# Stepwise mutation of a nanobody against Expansin-A24

The target was the expansin-like CBD domain of Arabidopsis thaliana Expansin-A24.

Target sequence: HFLMILPYNVGGAGAVRAMQIKGTRTQWIAMKKNWGQIWSTGVVLTGQCLSFRLTTSDGVMKEFIDVTPPDWKCNGQSFD

Starting nanobody, numbered sequentially along the chain: EVQLVESGGGVVQPGGSLRLSCAASGFTISNSSLYWYRQAAGIERELIASISSYGRIRYVDSVKGRFTISRDNSENTMYLQMNSLRAEDTGLYYCASLNLSGPSSYYIIAGYWGQGTLVTVSS

A model of the two together, with the target as the first chain:
């Protein structure tokens, strides 16, 4: 299965240079930059609470914990 | 247009309390994950508290037991209640939101940031 993500306005100043994704049952996974500023991973993450790390072209890294799409139900247990 | 506006910052003595607010306009927060960050001088912005759209709350260890994040979707506002403040809590406090839009051939991560409210803890 394949997850594709297009970031919009997440970094403020500058383009997203690097992206990592983490599910509740995974480590941080480097995402692959595809054509058109879309980032992807082949790791199956459905049903997991997602977190992101973004590095912008100015070198700033930002972390967003527990971001879940509206139609996902993620297991919130065991995430301390 | 989309805005997040923080308020409630100020000068307080150690041991004191402040309540920060983050009012959203131009979108509804009901499906957003919401965050408080702080930035001390010379240090990168750090995440200190989060509240997901489904109500899951997380804190970094340095604020657990002292800070309480909450959200009021009907008022379109997030709060940070800060108790037992310490000098090391001094900094600029930002709110942020992140939306991850629905199932399609790709998802969109849309992010928004406030401009910050200053908290100074000094004797």
């Amino acid at each position: 299965h394949f997850l594709m993500i297009l970031p919009y306005n997440v970094g403020g100043a500058g383009a997203v240079r690097a992206m990592q994704i983490k599910g509740t049952r995974t480590q941080w996974i480097a995402m692959k930059k595809n054509w058109g500023q879309i980032w992807s991973t082949g790791v199956v993450l459905t049903g997991q609470c997602l977190s992101f790390r973004l590095t912008t072209s100015d070198g700033v890294m930002k972390e967003f914990i527990d971001v879940t799409p509206p139609d996902w139900k993620c297991n919130g247990q065991s995430f301390d | 247009e989309v805005q997040l506006v923080e308020s409630g910052g100020g000068v307080v003595q150690p041991g004191g309390s402040l309540r920060l607010s983050c009012a959203a306009s131009g979108f509804t927060i009901s499906n957003s994950s919401l965050y408080w960050y702080r930035q001390a001088a010379g240090i990168e912005r750090e995440l200190i508290a989060s509240i997901s759209s489904y109500g899951r709350i997380r804190y970094v260890d340095s604020v657990k037991g002292r800070f309480t994040i909450s959200r009021d979707n009907s008022e379109n506002t997030m709060y940070l209640q800060m108790n037992s403040l310490r000098a090391e809590d001094t900094g600029l406090y930002y709110c942020a939101s992140l939306n991850l839009s629905g199932p399609s051939s790709y998802y969109i991560i849309a992010g928004y940031w406030g401009q910050g409210t200053l908290v100074t803890v000094s004797s």

All structures and binding outcomes were computed predictions, not measurements.

Step 1. L100Y and Y107I altered the binder's CDR3. Leu100 had rested on target Phe52, Val67 and Pro69, while Tyr107 had touched target Leu3, Ile5, Pro69 and Trp72 and paired its backbone with Met4 and Leu6. The variant ranked worse than the starting design and was dropped. It could not be placed reliably on the target, so no contacts explained the loss.

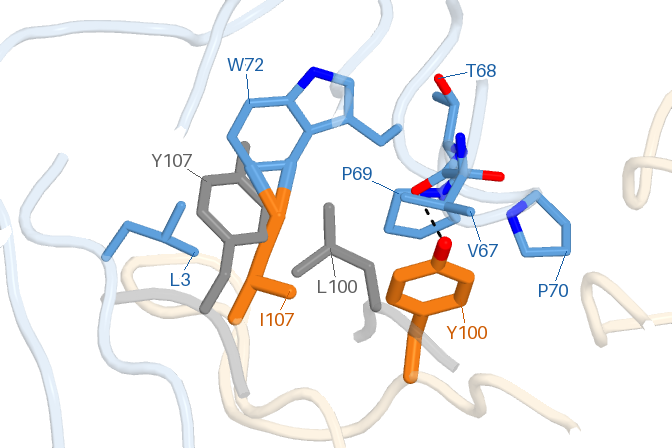
Y107I and L100Y near target Leu3, Val67, Pro69 and Trp72, with the old binder overlaid on the new pose (old side chains gray, new ones orange, target residues blue). Only one of the repeated predictions is pictured each time, with dashes for its possible hydrogen bonds; a bond that most other predictions lack is treated as absent in the text.

Step 2. Y54N, P103Y and Y107V were made together. In CDR2, Tyr54 had lain against target Cys49 and Cys74; binder Pro103 had no stable partner, and Tyr107 had the contacts described above. This combination ranked lower, and its binding position was uncertain. Loss of the ring at 107, shared with step 1, was a possible cause.

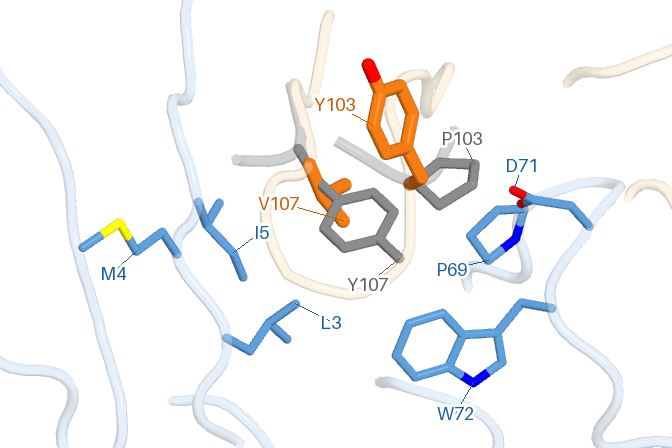
Y107V and P103Y near target Leu3, Ile5, Pro69 and Trp72.

Step 3. I108L and I109L changed side-chain branching in CDR3. Ile108 had touched target Leu6, and Ile109 had contacted target Ile5, Val10 and Phe52 while pairing its backbone with Leu6 and Tyr8. Ranking slightly higher, this became the best design so far. Leu108 also reached target Tyr8, and Leu109 exchanged target Val10 for Leu54 with its backbone bonds intact. Leucine may have fitted this hydrophobic surface a little better at one or both positions.

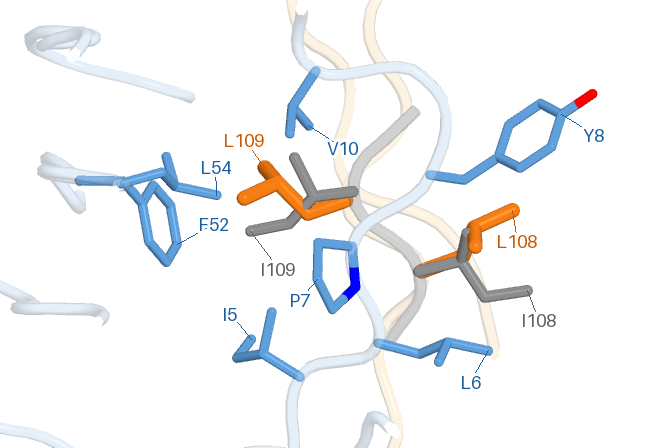
I108L and I109L with target Ile5, Leu6, Tyr8, Val10, Phe52 and Leu54.

Step 4. Y54N and Y107F replaced two binder tyrosines. Tyr54 had by now contacted target Cys49 and Cys74 through Gly76 and hydrogen-bonded to Asp66, while Tyr107 had touched target Leu3, Ile5 and Pro70 through Trp72 and hydrogen-bonded to Asp71. The pair ranked far worse. No dependable complex emerged; removal of the Tyr107 hydroxyl may have mattered, but its effect was not isolated.

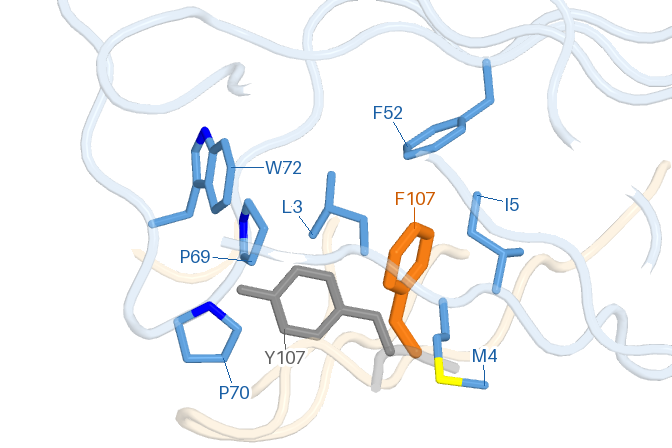
Y107F among target Leu3, Ile5, Pro70 and Trp72.

Step 5. N31T, Y54N and S105G changed one residue in each CDR. Asn31 had grazed target Thr68, Tyr54 had lain on the patch around target Cys74, and Ser105 had shared a backbone hydrogen bond with target Met4. The ranking was essentially unchanged, and the mutations were not kept. Thr31 had no lasting contact, Asn54 only brushed target Cys74 and Gly76, and Gly105 preserved the backbone bond. The ring at 54 thus seemed dispensable, casting suspicion on Y107F in step 4.

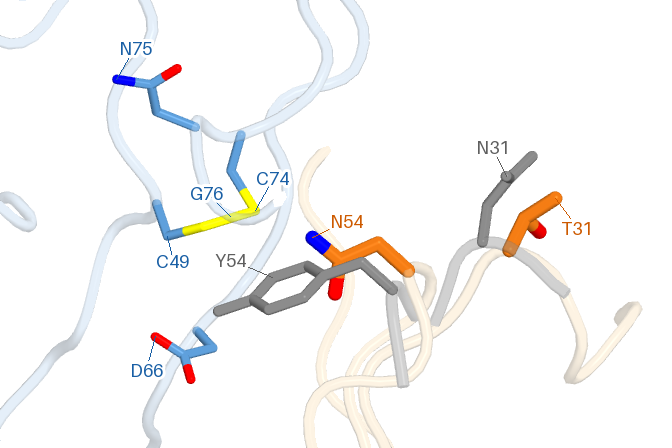
Y54N and N31T with target Cys49, Asp66, Cys74 and Gly76.

Step 6. Y54H was combined with L109K. Tyr54 had the same partners as before, and Leu109 had sat against target Ile5, Phe52 and Leu54. The result ranked far lower. Its contacts could not be assigned with confidence, but placing a charged lysine among hydrophobic side chains was probably costly.

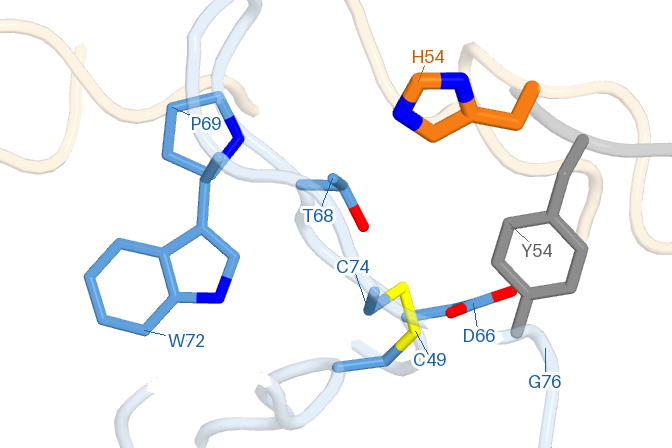
Y54H near target Cys49, Asp66 and Cys74.

Step 7. Y35L accompanied Y107M. In CDR1, Tyr35 had leaned on target Phe64 and hydrogen-bonded to the Ile65 backbone, while Tyr107 had bridged the target's Leu3 strand and Asp71 loop. This design ranked far worse, with no trustworthy binding geometry. Neither new side chain offered a ring or hydroxyl, and either mutation could have been responsible.

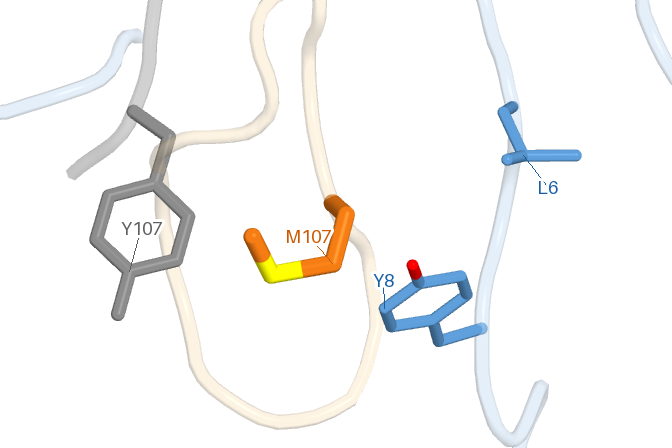
Y107M near target Leu6 and Tyr8, with the old binder overlaid on the new pose.

Step 8. Y54Q, A110T and G111L were introduced. Tyr54 had adjoined target Cys74, Ala110 had skimmed target Tyr8, and Gly111 had bonded through its backbone to target Tyr8 and Asn9. The variant ranked better and was carried forward. Gln54 touched target Cys74 and hydrogen-bonded to the Trp72 backbone, Thr110 settled against target Tyr8, and Leu111 kept the backbone bonds while reaching target Val10 and Phe64. Fuller hydrophobic coverage by CDR3 plausibly helped, although no single mutation could be credited.

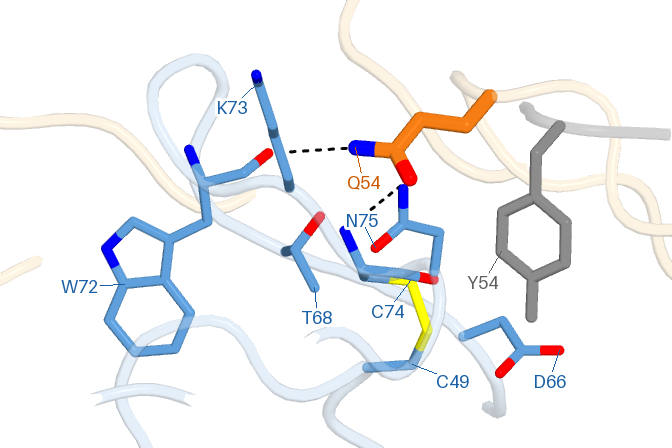
Y54Q with target Cys49, Asp66, Trp72 and Cys74.

Step 9. S30R and G102R placed arginines at CDR1 and CDR3 positions that had lacked persistent contacts. The design ranked higher, and both were retained. Arg30 stayed unengaged, whereas Arg102 formed a salt bridge with target Asp71, and binder Leu100 and Tyr107 gained contact with target Pro70. The new charge pair was the likeliest explanation, though it was not tested alone.

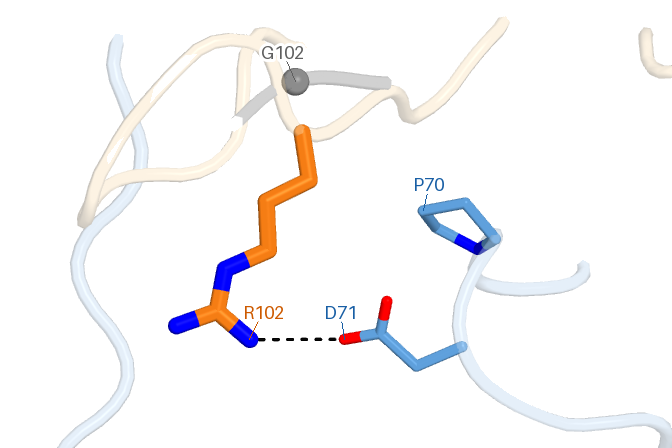
G102R beside target Pro70 and Asp71.

Step 10. N99H, P103G and S105G all fell in CDR3. Asn99 and Pro103 had no regular partners, and Ser105 had only lightly touched target Met4. This set ranked lower than the best design so far. His99 grazed target Val67, Gly103 remained free and Gly105 still brushed target Met4, while binder Tyr35 and Gln54 lost contacts. Two glycines may have made the loop too flexible.

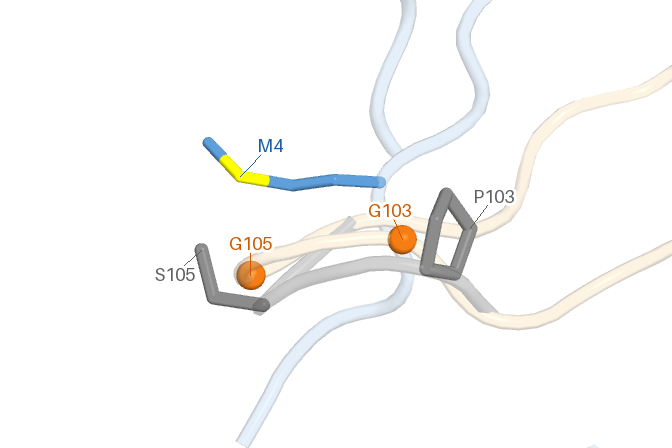
S105G and P103G near target Met4.

Step 11. Q54Y and L111G restored starting residues, alongside T110S. Gln54 had contacted target Thr68 and the Cys74 backbone, Thr110 had met target Tyr8, and Leu111 had covered target Val10 and Phe64. The combination ranked worse. Tyr54 returned to target Cys49 and Cys74, Ser110 scarcely reached target Tyr8, and Gly111 made only backbone bonds. This was consistent with packing at 110 and 111 having helped in step 8, although position 54 again changed too.

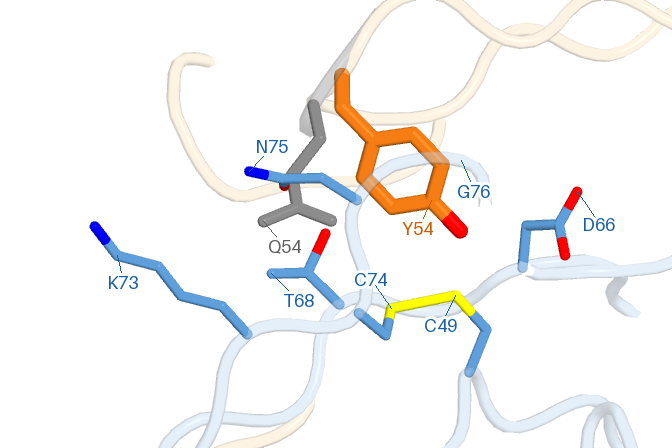
Q54Y with target Cys49, Thr68 and Cys74.

Step 12. R102W and T110I replaced the binder residues that had paired with target Asp71 and rested on target Tyr8, respectively. A far lower ranking followed. Trp102 lay against target Pro70 with no salt bridge, and Ile110 still contacted target Tyr8. The lost charge pair therefore seemed the more probable cause.

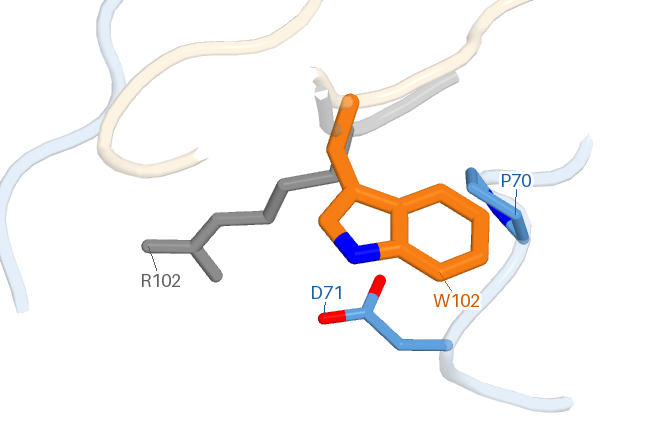
R102W beside target Pro70 and Asp71.

Step 13. S33N was paired with L100Y. In CDR1, Ser33 had touched target Val67 and hydrogen-bonded to the Asp66 backbone, and Leu100 had nestled against target Phe52, Pro69 and Pro70. The variant ranked far worse. The binder shifted, with Asn33 keeping only the hydrogen bond and Tyr100 only target Pro70. One or both larger side chains may have been too bulky for the original fit.

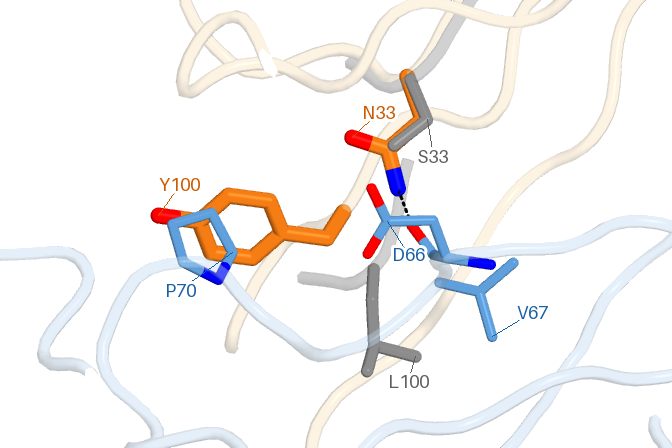
L100Y and S33N near target Asp66, Val67 and Pro70, with the old binder overlaid on the new pose.

Step 14. S101E and Y107H modified CDR3. Ser101 had just reached target Pro70, while Tyr107 had engaged target Leu3, Pro70 and Asp71 and paired with the Met4 and Leu6 backbones. Together they ranked far lower. In a displaced complex, Glu101 had no stable contact and His107 paired with the backbones of target Phe2 and Met4. Lost tyrosine packing, or repulsion between Glu101 and target Asp71, could have contributed.

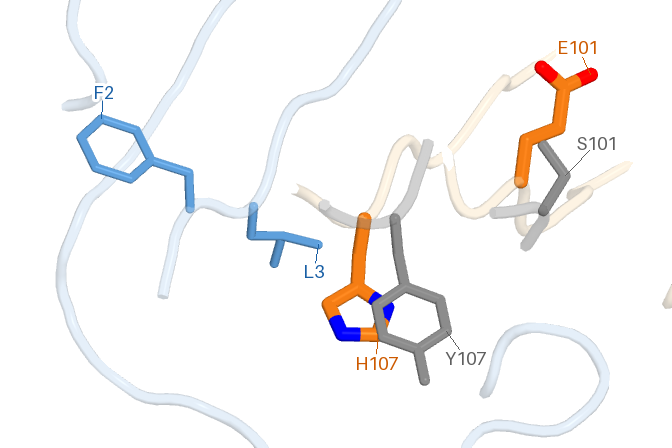
Y107H and S101E with target Phe2 and Leu3, with the old binder overlaid on the new pose.

Step 15. I57T in CDR2 and N99H in CDR3 changed residues that had not consistently touched the target. The design ranked slightly better, and both mutations were kept. Neither new residue made a lasting contact, so the interface did not explain the small gain.

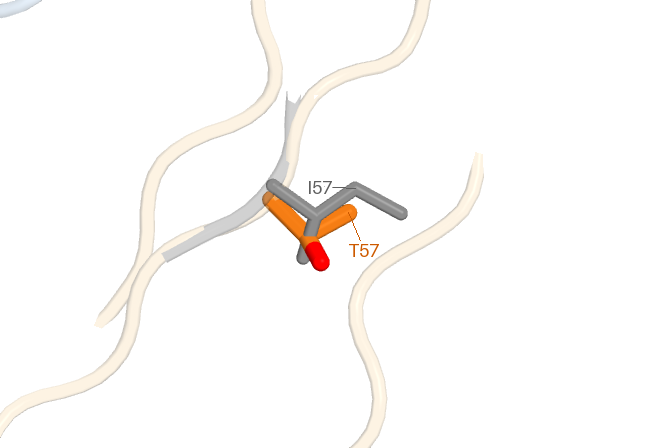
I57T, with no target residue near enough to be drawn.

The design from step 15 was the best overall, carrying S30R, Y54Q, I57T, N99H, G102R, I108L, I109L, A110T and G111L. It ranked far higher than the starting design, and its interface was predicted with moderate confidence.

Final sequence: EVQLVESGGGVVQPGGSLRLSCAASGFTIRNSSLYWYRQAAGIERELIASISSQGRTRYVDSVKGRFTISRDNSENTMYLQMNSLRAEDTGLYYCASLHLSRPSSYYLLTLYWGQGTLVTVSS

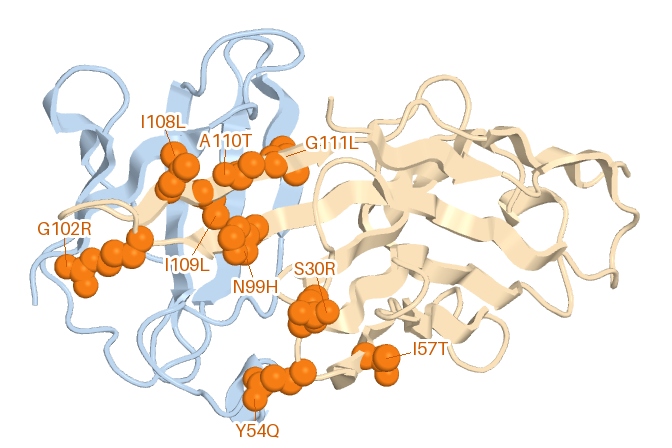
The final complex, with the target pale blue, the binder pale orange and side chains differing from the start as orange spheres.

The predictions favored a CDR3 whose backbone paired with target Met4, Leu6 and Tyr8 through positions 107, 109 and 111. The preferred side chains were tyrosine at 107, reaching target Leu3 and Asp71, leucines at 108, 109 and 111 over the hydrophobic surface, and threonine at 110. Binder Leu100 suited target Phe52 and the nearby prolines, and Arg102 complemented target Asp71. Along target Lys62 through Val67, the best design retained a small Ser33, aromatic Tyr35, Tyr37 and Trp113, and salt bridges from Arg56 and Arg58 to target Asp66; of these binder positions, only 33 and 35 were varied. Position 54 accepted smaller polar residues.

The predictions disfavored designs that replaced binder Tyr107, Tyr35 or Arg102, put a charge at 109, enlarged 33 or 100, trimmed 110 and 111, or placed glycines at both 103 and 105. Because every step combined mutations, each of these preferences remained an inference.